Q: The target is a BrnT family toxin: MPFVSLQFNLEALRKLAERGLAQDDVVSLFRAERVVWTTNPNPRADNSRLVIGPTPAGRMITVVVDRDSDDHGRWHVMTAWDATPAQIKLFRKAG
The starting antibody Fv, numbered sequentially along each chain, is: VH: EVQLQESGPSLVKPSQTLSLTCSVTGDSITDFPGSWIRKFPGNKLEYMGYIDYDGDTDYHPSLKSRISITRDTSKNQHYLQLSSVTTEDTATYYCANDGGGYWGEGTLVTVSA VL: DIVLTQSPATLSVTPGDSVSLSCRASQSIERYLHWYQQKSHESPRLLIKYASIRESGIPSRFSGSGSGTDFTLSINSVETEDFGMYFCQQIYDDPTTFGGGTKLEIK

Modelled complex:
């Protein structure tokens, strides 16, 4: 896996805080032993991905990340939420 | 802070379509899934379905033939339609965000002739 | 469908008592279980997610434990505002389901 760097703007941090997520919860996802990356079906985000996995506390979250057009190792965190049952099922079956 | 509020008629006749609105403030509905849950008399809760952040839906199998969840992102609203209602659809209807952390106040809908 | 069985159906206690509420699943759901409180004429309030993670703003007297099929919500030193209904919800598989509830009432 190449190095992944994450960028958070103020709006993304606000959304995380409303959902009881710290920036470090999201960062830890990209250091976890196992996460699931899947395509984002939303057509407005051509290089968008969903990343599904646990925080250190065991909370299952889904993070929307958009790949930076100029720096291919940089991803912009757009939002995150508690994984839906379908997303949890996807995570369970990918392992 | 995210707030959700249900609205719609409190009385619906059998065979009609039940239509409810969930109005969301404090966050965009394009940033998280929204769901509908109902509570029957006798305190039984039923998850009805959700609309995902990108507009895709998933419904409880028992409701699949009668349910539609839609949204209008310009109004920041989700909608529930349940067709061909019977008295067994009498319940308090809630909208909620993903993970169950934010719920609306609920609206009682009575289906009666 | 995964069935969640909550017991007891009713639990009568005096403020200050410590109590445990049970939720049992018809198959393993790992730790994918949430606990809710619902008081009369209010919407459900999320207390515990993923079996053991306390939701923000929930008092530390509430805690959750268990995995697999057997789950427990514990309330250490019940306060008067804690009386009401408690529901568990599995988010392991579709359709997501709720338990039948436990009523916590004043003795």
């Amino acid at each position: 896996m190449p190095f992944v760097s994450l960028q958070f703007n103020l709006e993304a941090l606000r959304k995380l805080a409303e959902r009881g997520l710290a920036q470090d919860d999201v960062v830890s996802l990209f250091r976890a032993e196992r996460v699931v990356w899947t395509t984002n079906p939303n057509p407005r985000a051509d290089n968008s991905r969903l990343v599904i996995g646990p925080t250190p506390a065991g909370r299952m979250i889904t993070v929307v990340v958009d790949r930076d057009s100029d720096d291919h190792g940089r991803w912009h965190v757009m939002t995150a939420w508690d994984a839906t049952p379908a997303q949890i099922k996807l995570f369970r079956k990918a392992g | 802070e995210v707030q959700l509020q249900e609205s719609g008629p409190s009385l619906v006749k059998p065979s009609q379509t039940l239509s409810l609105t969930c109005s969301v403030t404090g966050d965009s509905i394009t940033d998280f899934p929204g769901s509908w849950i109902r509570k029957f008399p006798g305190n039984k809760l039923e998850y009805m379905g959700y609309i995902d952040y990108d507009g895709d839906t998933d419904y409880h199998p028992s409701l699949k033939s009668r349910i539609s969840i839609t949204r209008d992102t310009s109004k920041n609203q989700h909608y529930l339609q349940l067709s061909s209602v019977t008295t067994e659809d009498t319940a308090t209807y809630y909208c909620a965000n993903d993970g169950g952390g934010y719920w609306g106040e609920g609206t009682l809908v009575t289906v009666s002739a | 469908d995964i069935v969640l069985t909550q017991s007891p159906a009713t639990l009568s206690v005096t403020p200050g008592d410590s109590v445990s509420l049970s939720c049992r699943a018809s198959q393993s759901i790992e730790r994918y279980l949430h606990w809710y409180q619902q008081k009369s004429h209010e919407s459900p309030r999320l207390l515990i997610k993923y079996a053991s993670i306390r939701e923000s703003g929930i008092p530390s007297r509430f805690s959750g434990s268990g995995s697999g099929t057997d789950f427990t919500l514990s309330i250490n030193s019940v306060e008067t505002e804690d009386f009401g209904m408690y529901f568990c919800q599995q988010i392991y598989d579709d359709p997501t389901t709720f338990g039948g509830g436990t009523k916590l009432e004043i003795k």

A: All structures and binding effects here are computed predictions, not measurements.

Q: The first variant changes heavy tyrosine 50 to methionine, glycine 99 to lysine and tyrosine 102 to threonine, plus light arginine 31 to tyrosine. The first two only graze the target, while the others hydrogen-bond to its backbone at Glu18 and Gly58 respectively. Would binding be worse or better?

A: Neither, by prediction. Heavy Met50 and Lys99 rest against target Thr84 and Arg19, light Tyr31 keeps the backbone bond, and heavy Thr102 loses contact. Gains and losses may cancel.

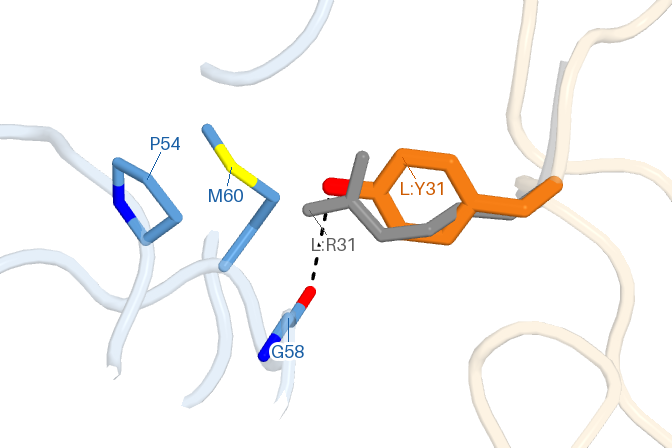
Light arginine 31 (gray) to tyrosine (orange), with target Pro54, Gly58 and Met60 (blue). Throughout, dashed lines are the polar contacts of just the one model drawn; the text follows the consensus of the predictions, so the two can differ.

Q: Next come heavy glycine 26 to leucine and aspartate 31 to arginine, with light tyrosine 32 to glutamine and aspartate 93 to serine. The glycine brushes target Arg14, the aspartates pair with target Lys15 and Lys89, and the tyrosine lies against target Met60, Ile88 and Arg92. Does this outperform the start?

A: No, it is predicted to do far worse, with no reliable pose. Removing two salt bridges and an aromatic contact could each contribute.

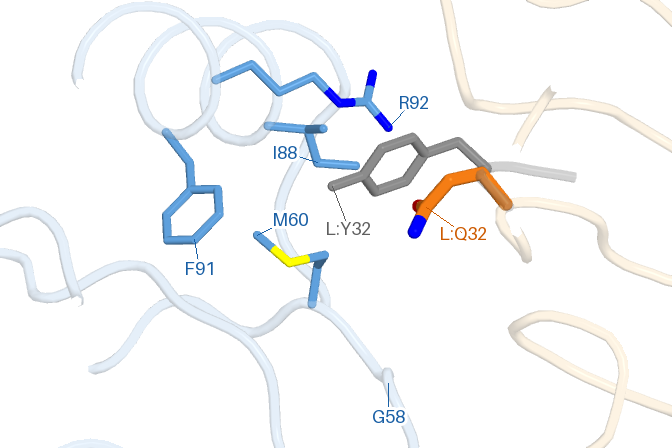
Light tyrosine 32 to glutamine, with target Met60, Ile88 and Arg92.

Q: If just those light positions change, tyrosine 32 to leucine and aspartate 93 to tyrosine, would binding get stronger?

A: No, it is expected to weaken. The pose is uncertain, but losing the ring at light 32 or the charge facing target Lys89 may be responsible.

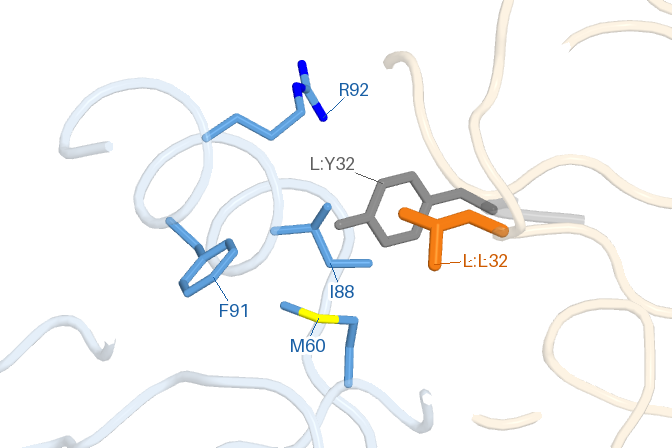
Light tyrosine 32 to leucine, with target Met60, Ile88 and Arg92.

Q: Heavy Tyr53 hydrogen-bonds to target Asn40 and also contacts target Leu50 and Trp81. After tyrosine 53 to valine, is binding tighter or looser?

A: Apparently neither, in the model. Valine still touches target Trp81, and its backbone bonds to target Asn42, which may compensate for the ring.

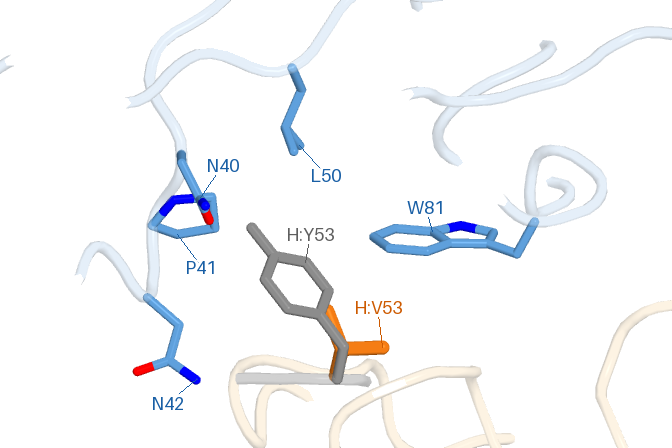
Heavy tyrosine 53 to valine, with target Asn40, Asn42, Leu50 and Trp81.

Q: Light Tyr50 covers target Arg59 and Met60, and light Tyr92 meets target Arg92, each adding a hydrogen bond. Do tyrosine 50 to aspartate and tyrosine 92 to histidine strengthen the hold?

A: No, predicted binding gets much weaker, and no dependable pose emerges. One or both tyrosines probably supply important packing against these long side chains.

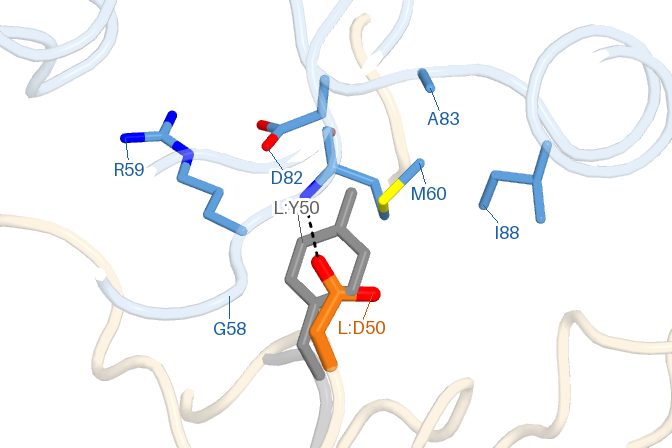
Light tyrosine 50 to aspartate, with target Arg59, Met60 and Asp82.

Q: Heavy Pro33 sits against target Trp81 and Thr84. How does proline 33 to asparagine stack up against the start?

A: Roughly level in predicted binding. Asparagine keeps only the Thr84 contact, and light Ile91 leaves target Ile88, suggesting neither lost contact is essential.

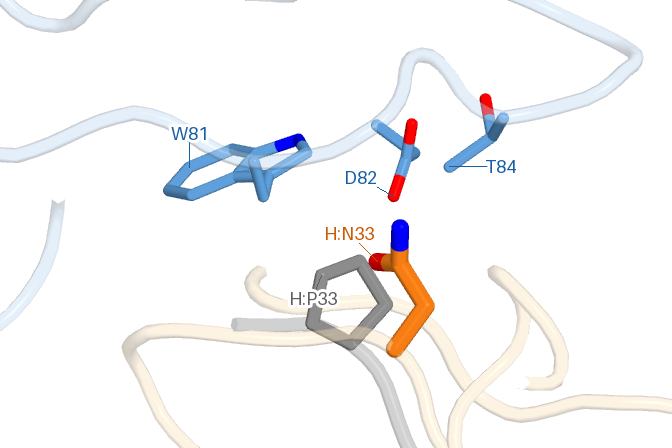
Heavy proline 33 to asparagine, with target Trp81, Asp82 and Thr84.

Q: Light Tyr32 and Ile91 both touch target Ile88. Would tyrosine 32 to phenylalanine with isoleucine 91 to alanine make binding worse or better?

A: Neither, as computed. Phenylalanine retains target Met60 and Ile88 but not Arg92, while alanine makes little contact. The ring at light 32 seems to matter more than its hydroxyl.

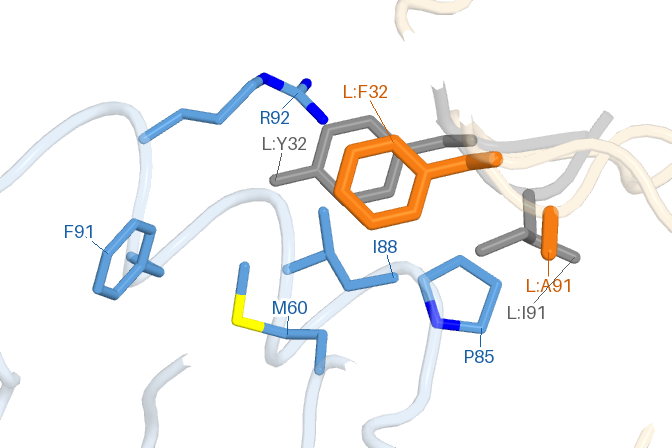
Light tyrosine 32 to phenylalanine and isoleucine 91 to alanine, with target Met60, Pro85 and Ile88.

Q: Consider heavy aspartate 31 to asparagine and aspartate 98 to leucine, with light arginine 31 to asparagine and aspartate 94 to glutamate. On the target, the originals respectively pair with Lys15, bond to the backbones of Asp82 and Gly58, and graze Pro85. Does this beat the start?

A: No, predicted performance is on par. Heavy Asn31 engages target Trp81, and heavy Leu98 lies against target Thr84 and Pro85, perhaps offsetting the lost polar contacts.

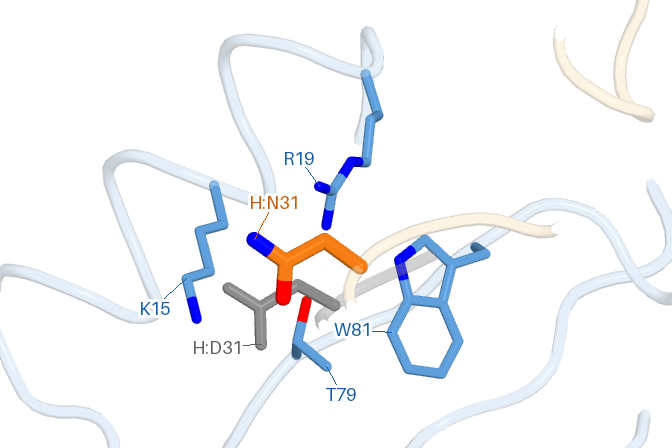
Heavy aspartate 31 to asparagine, with target Lys15, Thr79 and Trp81.

Q: Heavy Asp27 and Asp31 form salt bridges with target Arg19 and Lys15. With aspartate 27 to tyrosine and aspartate 31 to arginine, would binding get stronger?

A: No, it is predicted to weaken sharply, so the start remains the best design so far. The pose is unresolved, but both variants with arginine at heavy 31 fare badly, suggesting repulsion from this positive patch.

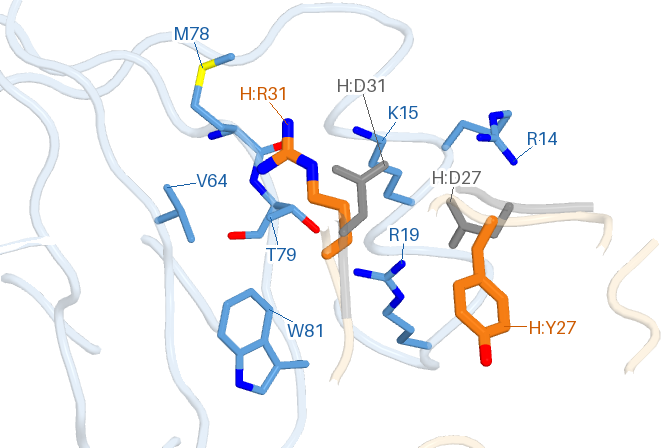
Heavy aspartate 27 to tyrosine and aspartate 31 to arginine, laid onto the earlier pose, with target Lys15 and Arg19.

Q: Now take heavy aspartate 27 to threonine, serine 28 to leucine and threonine 30 to glutamate, plus light isoleucine 53 to leucine. The aspartate pairs with target Arg19, the serine has no stable partner, the threonine brushes target Arg44, and the isoleucine spans target Ala57 to Arg59. Is binding tighter or looser?

A: Tighter, the prediction suggests, and all four mutations carry forward. The new heavy residues make no lasting contact, and light Leu53 touches target Ala57 and Arg59, so the contacts don't explain the gain.

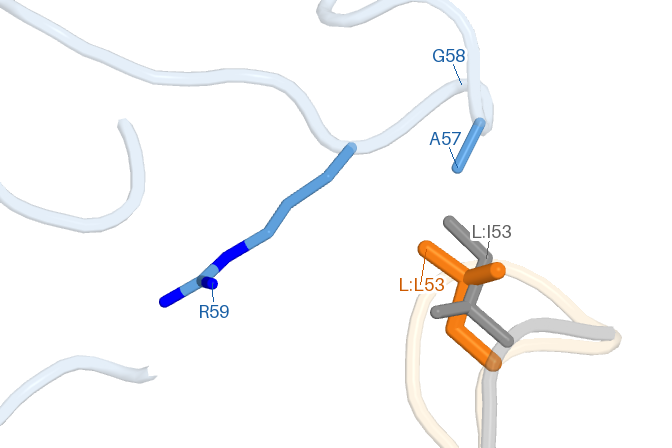
Light isoleucine 53 to leucine, with target Ala57, Gly58 and Arg59.

Q: Here light Arg31 bonds to the backbone of target Gly58 and leans on target Met60. Does arginine 31 to phenylalanine strengthen the hold?

A: No, modelled binding weakens. Phenylalanine finds no stable contact, and light Tyr92 loses a hydrogen bond to target Arg92. Tyrosine and asparagine are tolerated in earlier combinations, so this position may prefer a polar group.

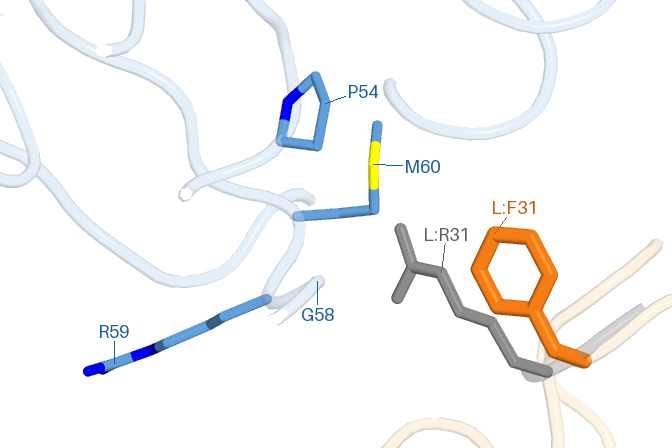
Light arginine 31 to phenylalanine, with target Gly58 and Met60.

Q: Heavy Tyr50 only skims target Thr84 and Ala86. How does tyrosine 50 to arginine compare with the best design so far?

A: Far ahead in predicted binding, and it is kept. Arginine settles against target Thr84, and heavy Thr27 gains a hydrogen bond to target Arg19. Flexible reach may help, though methionine makes the same contact in a level variant, so packing alone is an incomplete explanation.

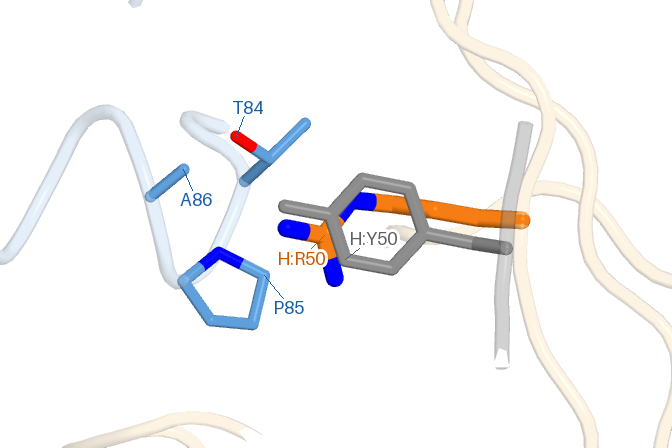
Heavy tyrosine 50 to arginine, with target Thr84, Pro85 and Ala86.

Q: Heavy Asp98 now just brushes target Thr84 and Pro85. Would aspartate 98 to serine make binding worse or better?

A: Better, by prediction, so serine stays. It touches equally little, but heavy Leu28 and Asp31 gain bonds to target Arg19, and Asp31 another to target Thr79, while light Lys49 loses its salt bridge to target Asp82. A small neutral residue may let the heavy chain seat better.

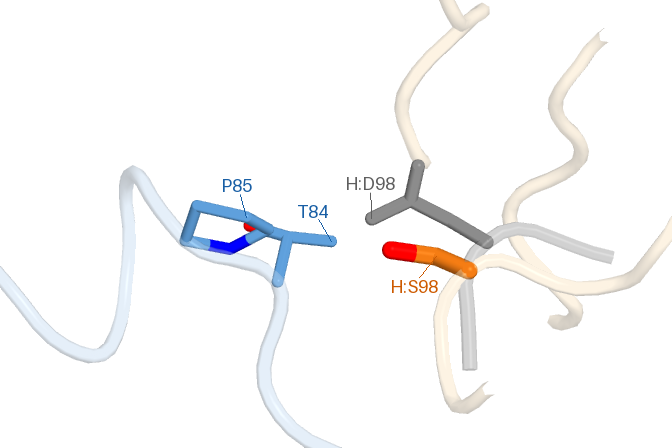
Heavy aspartate 98 to serine, with target Thr84 and Pro85.

Q: Light Tyr32 contacts target Ile88 and Arg92, and light Tyr92 both packs against and bonds to that arginine. Does tyrosine 32 to methionine with tyrosine 92 to asparagine outperform the best design so far?

A: No, its computed binding is far poorer. Methionine shifts to target Met60, asparagine keeps one hydrogen bond without packing, and the heavy chain's three new bonds vanish. Despite new polar contacts elsewhere, aromatic packing here seems hard to replace.

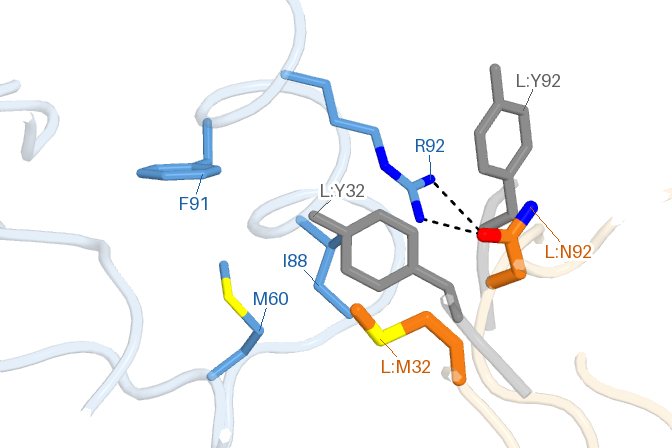
Light tyrosine 32 to methionine and tyrosine 92 to asparagine, with target Met60, Ile88 and Arg92.

Q: Heavy Ser98 hardly reaches target Thr84 and Pro85. With serine 98 to tyrosine, would binding get stronger?

A: No, it is expected to weaken greatly. Tyrosine presses on both, but those same three bonds to target Arg19 and Thr79 disappear. Leucine is tolerated in an earlier combination, but the larger ring may displace the heavy chain.

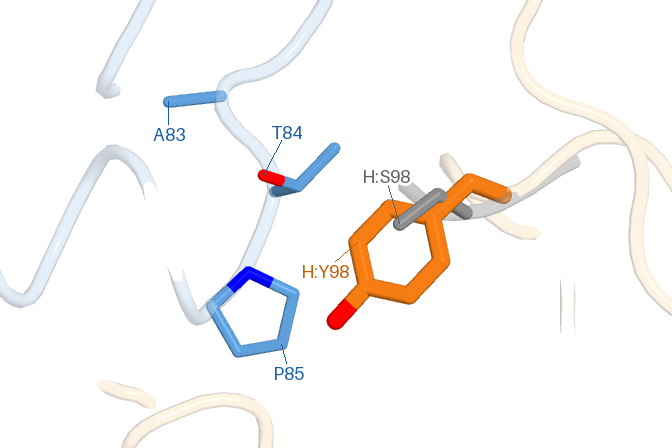
Heavy serine 98 to tyrosine, with target Ala83, Thr84 and Pro85.

Q: Heavy Leu28 bonds through its backbone to target Arg19, and heavy Asp52 grazes target Thr84. After leucine 28 to glycine and aspartate 52 to glutamate, is binding tighter or looser?

A: Tighter, it seems from the model, and both carry forward. Glycine keeps the backbone bond, while glutamate lies against target Thr84 and hydrogen-bonds to it. Its extra length plausibly helps, though neither mutation is tested alone.

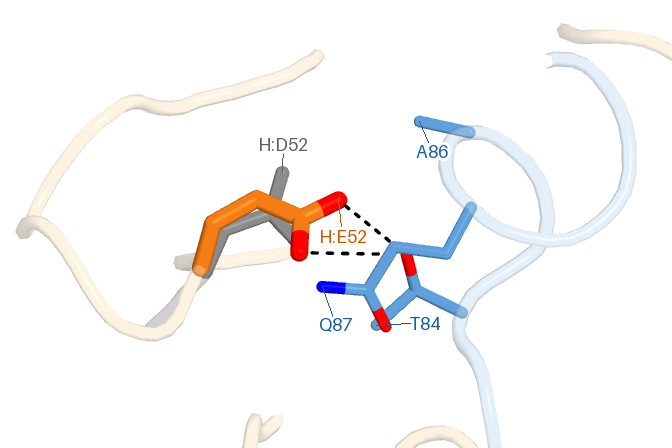
Heavy aspartate 52 to glutamate, with target Thr84, Ala86 and Gln87.

Q: Heavy Glu30 now pairs with target Lys15, and light Asp94 skims target Pro85 and Ala86. Do glutamate 30 to threonine and aspartate 94 to glutamate strengthen the hold?

A: No, predicted binding gets weaker. Heavy Thr30 loses the salt bridge, and heavy Tyr53 its bonds to target Asn42. Light Glu94 remains peripheral, so the missing charge is the likelier cause.

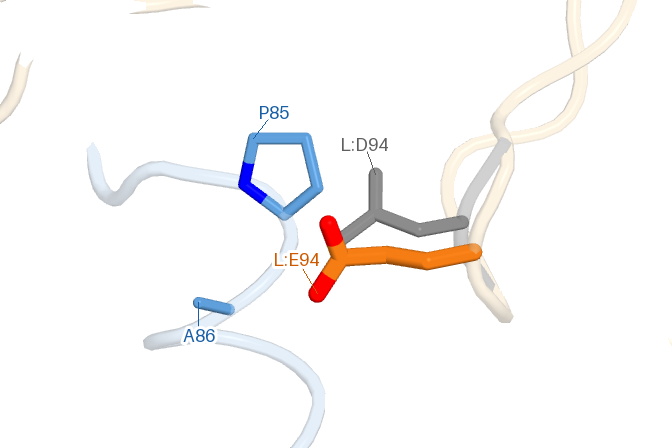
Light aspartate 94 to glutamate, with target Pro85 and Ala86.

Q: Which design is best overall?

A: The one that adds heavy Gly28 and Glu52, predicted to bind far better than the start, with a confidently modelled interface. It also carries heavy Thr27, Glu30, Arg50 and Ser98, and light Leu53: VH: EVQLQESGPSLVKPSQTLSLTCSVTGTGIEDFPGSWIRKFPGNKLEYMGRIEYDGDTDYHPSLKSRISITRDTSKNQHYLQLSSVTTEDTATYYCANSGGGYWGEGTLVTVSA VL: DIVLTQSPATLSVTPGDSVSLSCRASQSIERYLHWYQQKSHESPRLLIKYASLRESGIPSRFSGSGSGTDFTLSINSVETEDFGMYFCQQIYDDPTTFGGGTKLEIK

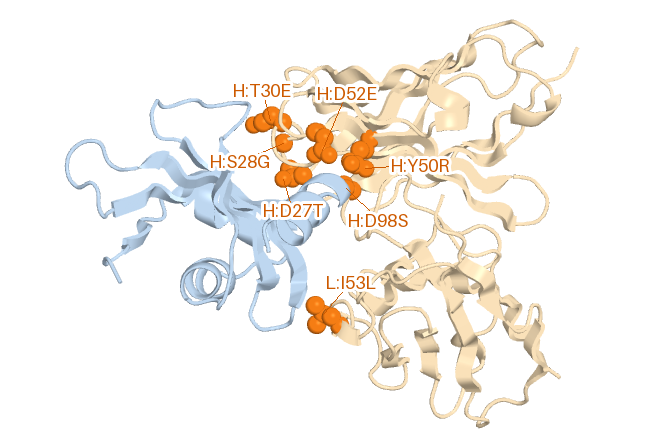
The final complex, with the target pale blue, the binder pale orange and the changed side chains as orange spheres.

Q: What does this target want from a binder?

A: The predictions favor acidic residues at heavy 30 and 31, facing the target's Lys15 and Arg19 patch. Around target Thr84 and Pro85, they favor arginine at heavy 50, a small serine at heavy 98 and probably glutamate at heavy 52. On the light chain, they favor aromatic rings at 32, 50 and 92 against target Arg59, Met60, Ile88 and Arg92, and possibly aspartate at 93 for target Lys89, though that evidence comes from combined mutations. They argue against arginine at heavy 31, tyrosine at heavy 98 and phenylalanine in place of a polar residue at light 31.